# A nanobody interface with Streptomyces PqqD

The target was coenzyme PQQ synthesis protein D (PqqD) from Streptomyces, a small peptide chaperone in pyrroloquinoline quinone biosynthesis. Its site combined an exposed strand, a largely hydrophobic surface between helices, and loops bearing acidic residues.

Target sequence: MNLELPGHVSVTHTDDGGVLLDESTGEYWEINQSGAAVLRMLLEGASEQEAAQALIADLRPGEISPEGAVADIRELLAQLRAAELVVTS

Starting nanobody (VHH): QVQLVESGGGLVQPGGSLRLSCAASGFSSGTFSGYQMGWFRQAPGQGLEAVAAISGSGDSTYYADSVKGRFTISRDNSKNTLYLQMNSLRAEDTAVYYCAAGRSQFFVTASFYDYWGQGTLVTVSS

The two are predicted to dock like this:
């Protein structure tokens, strides 16, 4: 899967995570550090499984099971698609 | 049925401190720690603003730029309680503060929180 930002969507990274801005509407979406890291990995071509492994090992150690990590990544993708903040090719 | 009840609001002078608490109940056994908790605020005539959020374990936090360095979010999972320590308060911190709980693991935007308290008023005034 090739995940991309639409041309009207931008991401600003912050110390505590990130902000997605829909430049066409002016709406914005705040995400935490783990969400920003996962999104960056997926935009760089990582698989859902690779992003889930990063959650388990590095981003939220001890907080989440392998099955929970995959479910959370899929929920993030569903939410991003529903808000039209990402596209796949 | 989940209930969130805020307390600790009140009148305070600029530069003062206040600690908000949010008592959570109605979760199934062991589920409070599965929720990302957040504090939101709404000043008169303004939209809802995310102030801070904390992961289920308490290990990961988010702060709005306007409060960073002054506010500290924390949680006590043994007491099902969320806290917001507010230091160096300013007039622009005057708002109703809301506790919220959500199952989203990544978004701190209000629309991803499922349960909300009724709010506690904080007034910062000379």
């Amino acid at each position: 899967m090739n995940l991309e930002l639409p041309g009207h969507v931008s991401v600003t990274h912050t110390d505590d995570g990130g902000v997605l801005l829909d430049e066409s509407t002016g709406e914005y979406w705040e995400i935490n550090q783990s969400g920003a890291a996962v999104l960056r990995m997926l935009l760089e071509g990582a698989s859902e499984q690779e992003a889930a492994q990063a959650l388990i090992a590095d981003l939220r150690p001890g907080e989440i099971s392998p099955e929970g990590a995959v479910a959370d990544i899929r929920e993030l993708l569903a939410q991003l698609r529903a808000a039209e903040l990402v596209v796949t090719s | 049925q989940v209930q969130l009840v805020e307390s600790g609001g009140g009148l305070v002078q600029p530069g003062g401190s206040l600690r908000l608490s949010c008592a959570a109940s109605g979760f199934s056994s062991g589920t409070f720690s599965g929720y990302q908790m957040g504090w939101f605020r709404q000043a008169p005539g303004q939209g809802l603003e995310a102030v801070a959020a904390i992961s289920g374990s308490g290990d990961s936090t988010y702060y709005a730029d306007s409060v960073k360095g002054r506010f500290t979010i924390s949680r006590d999972n043994s007491k099902n309680t969320l806290y917001l320590q507010m230091n160096s308060l300013r007039a622009e911190d005057t708002a109703v503060y809301y506790c919220a709980a959500g199952r989203s693991q990544f978004f701190v935007t209000a629309s991803f929180y499922d349960y909300w308290g009724q709010g506690t008023l904080v007034t910062v005034s000379s």

Numbering is sequential along each chain rather than by an antibody scheme. All structures and changes in binding were computed, and none was measured in the lab. Each round applied its substitutions to the running best, initially the starting design.

## The CDR2 edge and the CDR3 core

Round 1 combined S57R, D59G and Q105H, and predicted binding was essentially unaffected. In the binder's CDR2, Ser57 had hydrogen-bonded to target Glu63, whereas Arg57 bonded to that residue's backbone and also lay against target Ile64. D59G removed a negative charge near the same glutamate. In CDR3, His105 kept the glutamine's contacts with target Asn32 and Asp72 but lost target Arg60, while binder Ser60 gained hydrogen bonds to target Ser34. Gains and losses may have cancelled, and the substitutions were not kept.

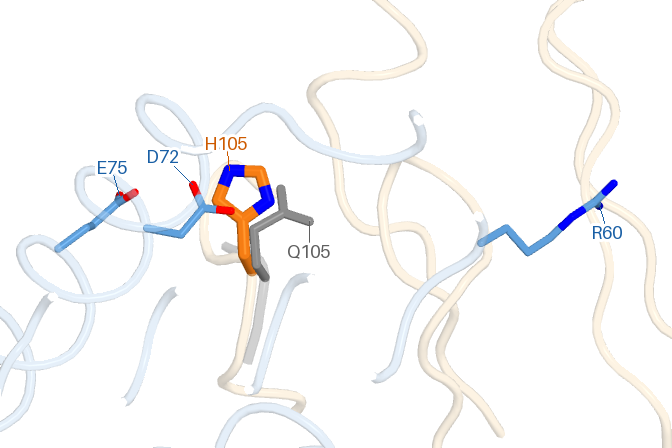
Q105H near target Arg60, Asp72 and Glu75, with the old side chain in gray, the new one in orange and target residues in blue. Throughout, dashed lines are the polar contacts of just the one model drawn; the text counts only contacts that most of the models share.

In round 2, F106H was predicted to impair binding. Binder Phe106 had sat among target Ser34, Gly35, Leu55, Asp72 and Leu76, its backbone hydrogen-bonded to that of target Asn32. The variant could not be placed reliably and was dropped. A smaller, polar ring plausibly suited this leucine-lined pocket less well.

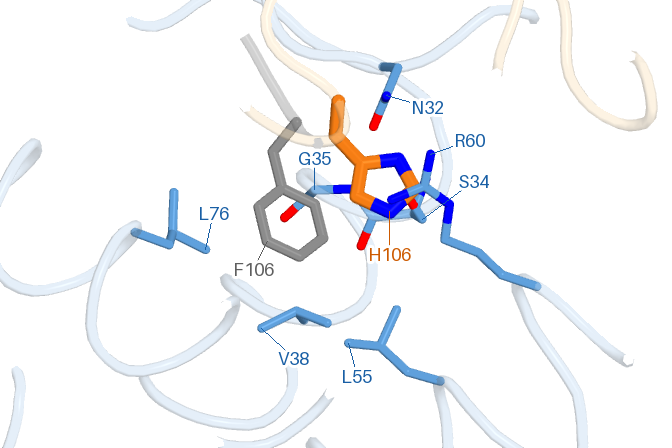
F106H laid onto the earlier design's pose, near target Asn32, Leu55 and Leu76.

With S60G, Y62V and F106M in round 3, predicted affinity fell sharply. In the binder, Ser60 had only grazed target Leu59, Tyr62 had hydrogen-bonded to target Glu30, and Phe106 had occupied the pocket. Exchanging a rigid ring for flexible methionine may have been costly, but with no dependable structure and several changes at once, the cause remained open.

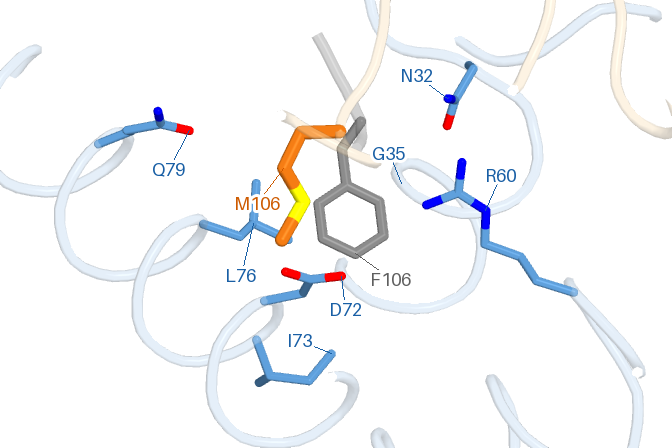
F106M overlaid on the earlier pose, with target Gly35, Ile73 and Leu76.

The F106L variant of round 4 was predicted to bind far worse. Leucine preserved hydrophobic character at the position facing target Leu55 and Leu76, yet no convincing arrangement emerged. This suggested that the pocket needed the size and flat shape of phenylalanine as well as its nonpolar surface.

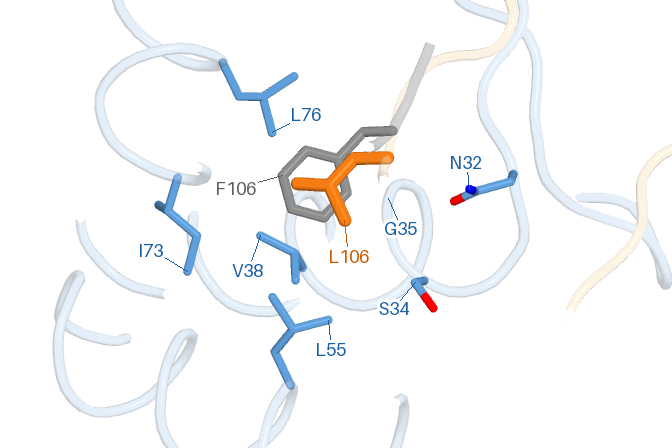
F106L among target Ser34, Gly35, Leu55 and Leu76.

When Q36Y, Q105H and T109L were introduced in round 5, the modelled complex was weaker. Binder Gln36 in CDR1 had hydrogen-bonded to target Asn32, Gln105 to target Arg60, and Thr109 to the backbone of target Glu30. The new contacts were uncertain, but leucine lacks threonine's hydroxyl and tyrosine is much bulkier than glutamine. Since Q105H had been tolerated in round 1, the other two substitutions were the likelier causes.

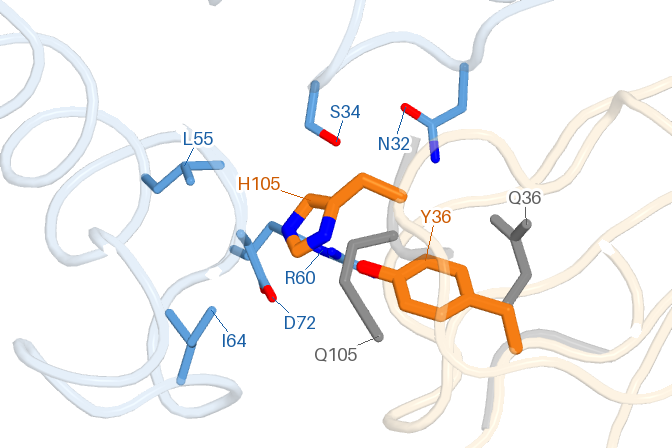
Q105H and Q36Y superimposed on the earlier pose, near target Asn32, Arg60 and Asp72.

As for S55N in round 6, computed binding was about the same. Binder Ser55 had brushed target Glu63, and the asparagine only brushed target Asn32. This CDR2 position seemed too peripheral for a small polar exchange to matter, and serine stayed.

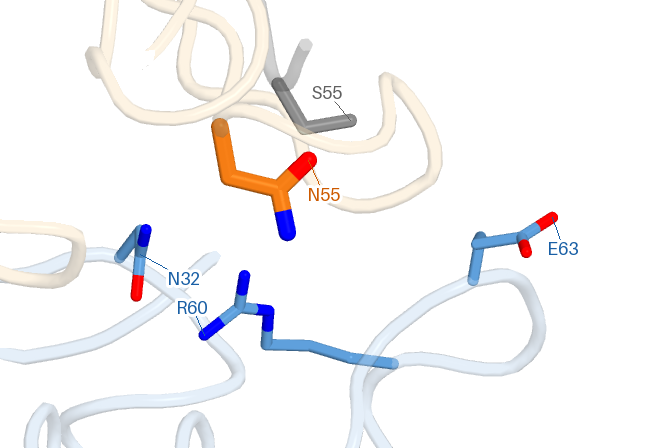
S55N with target Asn32, Arg60 and Glu63.

In round 7, Q36Y, F106R and F107Q together were predicted to impair binding severely. Binder Phe107 had extended the hydrophobic core beside Phe106, resting on target Trp29, Ile31, Leu76, Gln79 and Leu80. Burying arginine and glutamine there would be expected to cost hydration with little return, and the Gln36 side chain that bonded to target Asn32 was gone too. No trustworthy structure was available to check this reading.

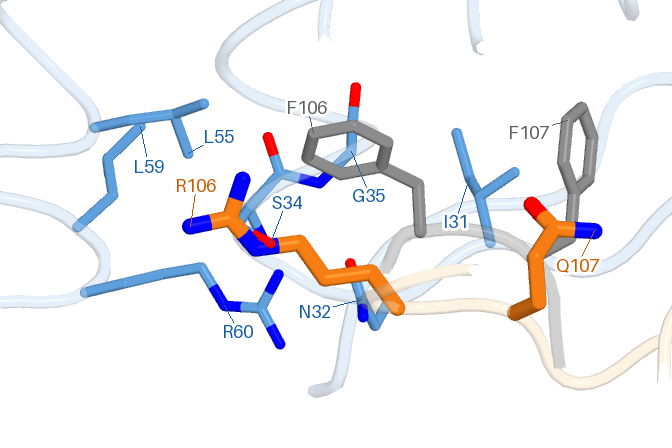
F106R and F107Q laid onto the earlier pose, near target Ile31, Asn32 and Leu55.

## The target strand and the helix face beside it

With Y62R, F106T and V108T in round 8, expected affinity fell. Binder Val108 had paired backbone to backbone with target Glu30, which also accepted a hydrogen bond from binder Tyr62. Arginine might in principle complement that glutamate, but the variant's position on the target was unresolved. Losing the Phe106 ring could have explained the decline, so the other substitutions could not be judged.

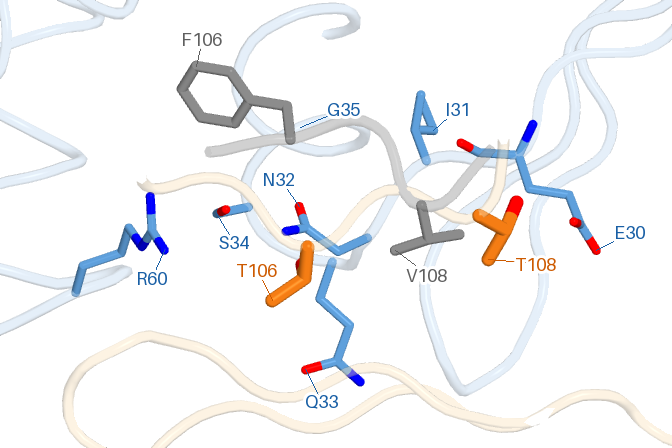
F106T and V108T overlaid on the earlier pose, along target Glu30, Ile31 and Asn32.

The S104T variant of round 9 was predicted to bind about equally well. Serine and threonine at this CDR3 position both made only marginal contact with target Gln79. Binder Thr109 picked up packing against target Trp29 without evident benefit, and the substitution was not carried forward.

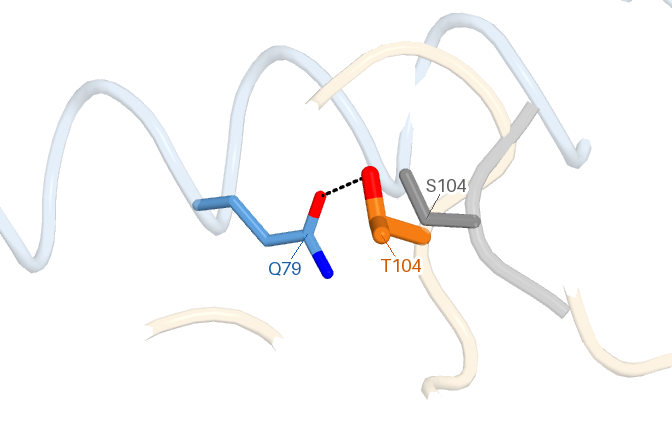
S104T beside target Gln79.

When round 10 introduced T109L, A110T and F112R, the complex was predicted to be weaker. Binder Phe112 had lain against target Trp29 and Gln79, while binder Ala110 had no consistent partner. Replacing that ring with a charge, or removing the Thr109 hydroxyl from beside the target's Glu30 backbone, could have been responsible. The variant's own contacts could not be assigned.

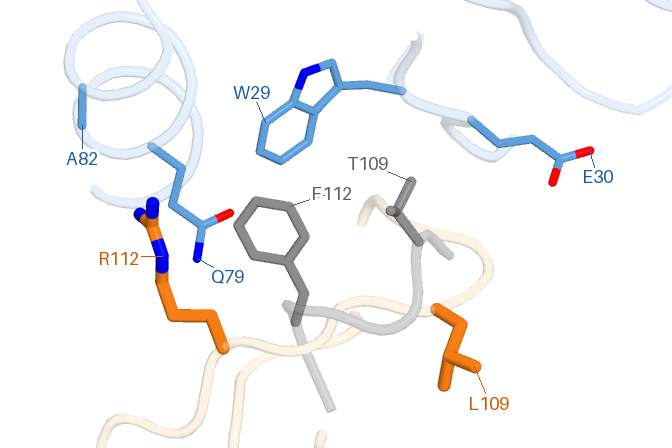
F112R and T109L with target Trp29, Glu30 and Gln79.

In round 11, with D59L, S104Y and F107Y, modelled binding suffered greatly. Binder Asp59 had sat near the like charge of target Glu63, and binder Ser104 at the fringe by target Gln79. F107Y added a hydroxyl where the ring met target Ile31, Leu76 and Leu80, possibly crowding a nonpolar space. However, the complex was poorly defined, and either accompanying substitution might have contributed.

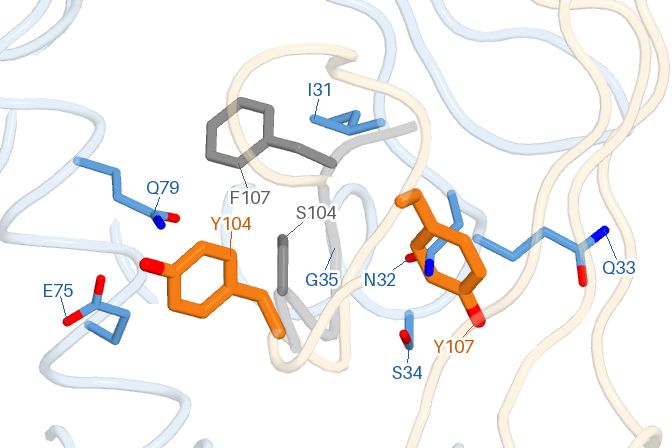
F107Y and S104Y superimposed on the earlier pose, near target Ile31, Glu75 and Gln79.

In round 12, F107L was predicted to improve binding. Binder Leu107 gave up the ring's contact with target Trp29 but retained target Ile31, Leu76, Gln79 and Leu80. Elsewhere in the binder, Phe106 now reached target Ile73, Ser60 hydrogen-bonded to target Ser34, and Asp59 rested against target Leu59. A smaller hydrophobic side chain may have let the neighbouring ring settle more fully into its pocket. This variant became the running best.

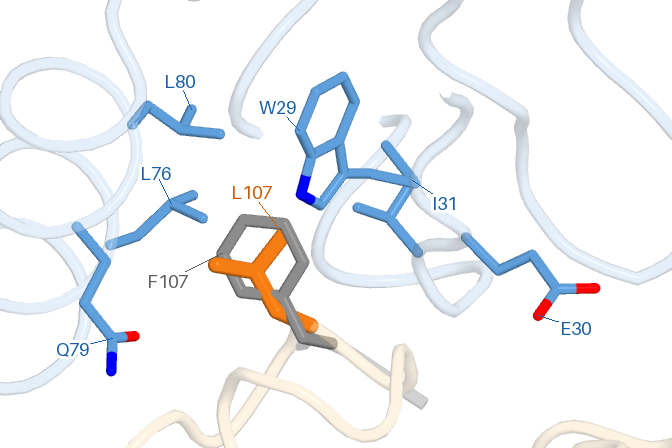
F107L among target Trp29, Ile31, Leu76 and Leu80.

## CDR3 and the rim of the site

With F112Y in round 13, predicted affinity stayed about where it was. Binder Tyr112 preserved the packing against target Trp29 and Gln79 and added a hydrogen bond to the tryptophan. That bond may merely have replaced one with water, and the running best kept phenylalanine.

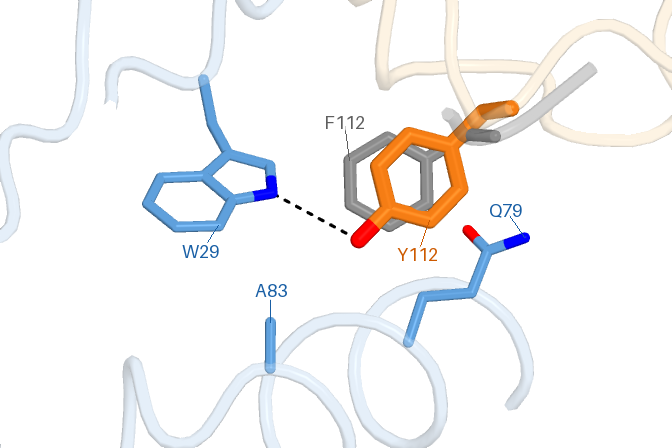
F112Y with target Trp29, Gln79 and Ala83.

The D59G variant of round 14 was expected to bind about as well as the running best. Glycine removed the binder's negative charge near target Glu63 but also surrendered the packing against target Leu59. The two effects may have offset each other, and the variant was set aside.

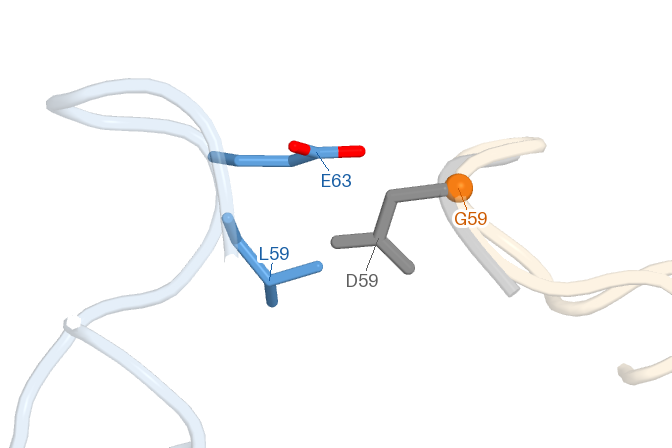
D59G near target Leu59 and Glu63.

When R103N, F106V and F112I were introduced in round 15, the computed complex was much weaker. Binder Arg103 had only skimmed target Glu75, but the two phenylalanines had covered the target's pocket and its Trp29 patch. Although the variant had no well-defined placement, short branched side chains seemed unlikely to replace those rings, consistent with F106L.

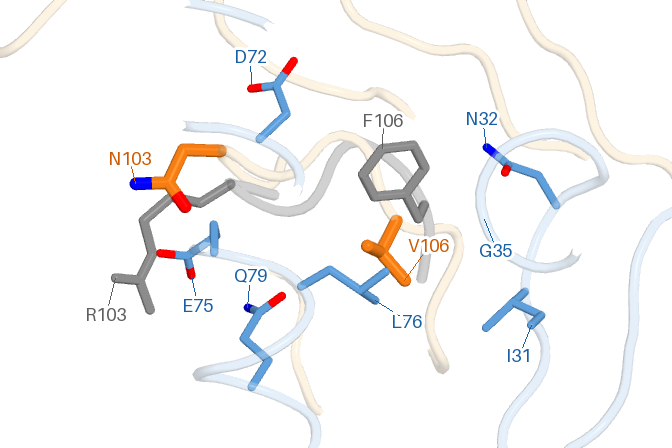
F106V and R103N laid onto the earlier pose, near target Asn32, Glu75 and Leu76.

Round 16 combined D59G, S104H and F112Y, and predicted binding improved. In the running best, binder Ser104 had hydrogen-bonded to target Gln79, which His104 scarcely reached. Binder Gly59 shed the charge near target Glu63 and most contact with target Leu59, while Tyr112 stayed against target Trp29 and Gln79.

The new bonds appeared in CDR2, where binder Ser60 reached target Asn32 and the backbone of target Gln33 and Ser34. Binder Tyr62 lost its hydrogen bond to target Glu30, and binder Asp65 no longer sat near the like-charged target Asp16. Glycine may have helped CDR2 rearrange, but neither D59G nor F112Y had helped alone and S104H was never isolated, so the credit belonged to the combination. All three entered the running best.

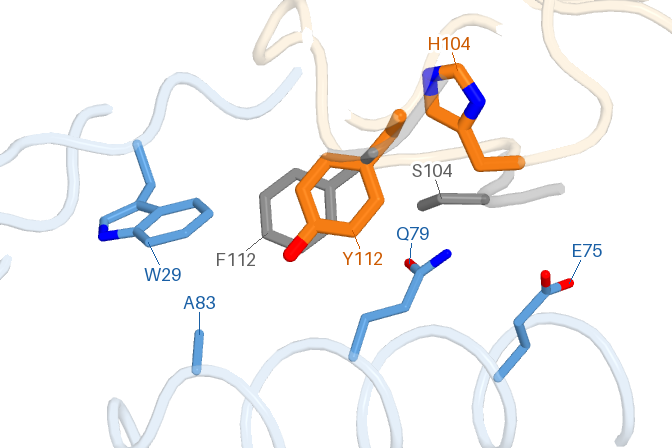
F112Y and S104H with target Trp29, Glu75 and Gln79.

In round 17, L107F, V108S and Y112R were predicted to impair binding, and by a wide margin. L107F reversed the favorable substitution of round 12. Binder Val108 had lain along target Glu30, Ile31 and Asn32, where serine would offer less surface and a weaker preference for strand geometry. Y112R took the ring away from target Trp29. The variant could not be positioned with any certainty, and the individual effects were inseparable.

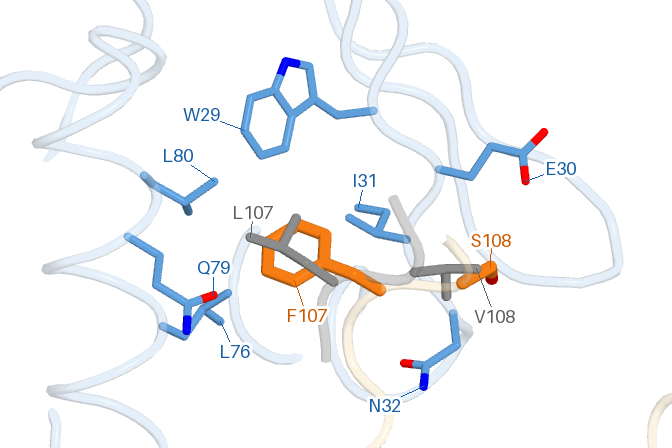
L107F and V108S near target Glu30, Ile31, Asn32 and Leu76.

## The whole interface

The overall best was the round 16 design, which carried D59G, S104H, F107L and F112Y. It was predicted to bind far better than the start, with a confidently modelled interface.

Final nanobody: QVQLVESGGGLVQPGGSLRLSCAASGFSSGTFSGYQMGWFRQAPGQGLEAVAAISGSGGSTYYADSVKGRFTISRDNSKNTLYLQMNSLRAEDTAVYYCAAGRHQFLVTASYYDYWGQGTLVTVSS

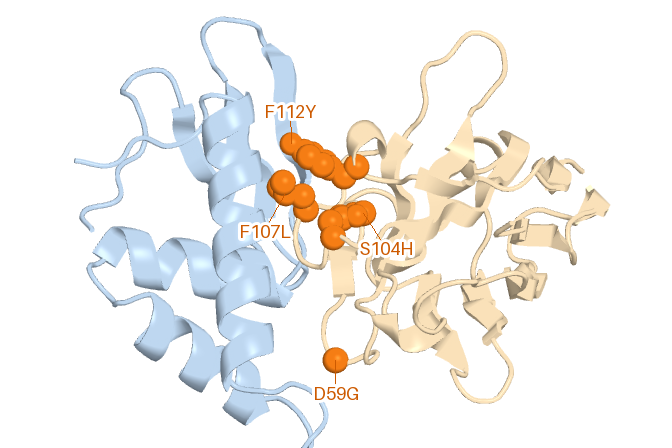
The whole final complex, with the target in pale blue, the binder in pale orange and side chains that differ from the start as orange spheres.

The predictions favored a binder whose CDR3 paired its backbone with target Glu30 and Asn32 while filling the adjacent hydrophobic surface. In the binder, that meant phenylalanine at 106 and the smaller leucine at 107. Valine at 108, threonine at 109 and an aromatic ring at 112 also appeared useful, although variants lacking them always carried other substitutions.

Around this core, the favored design had polar support: binder Gln36, Ser60 and Thr61 hydrogen-bonded along target Asn32 to Ser34, and the binder's framework held target Asp16 through the Tyr63 backbone and a Lys68 salt bridge. Binder positions 55, 57, 59 and 104 tolerated some variation. The predictions argued most clearly against replacing Phe106 and, on the weaker evidence of combined substitutions, against polar side chains at 107 or 108 and arginine at 112.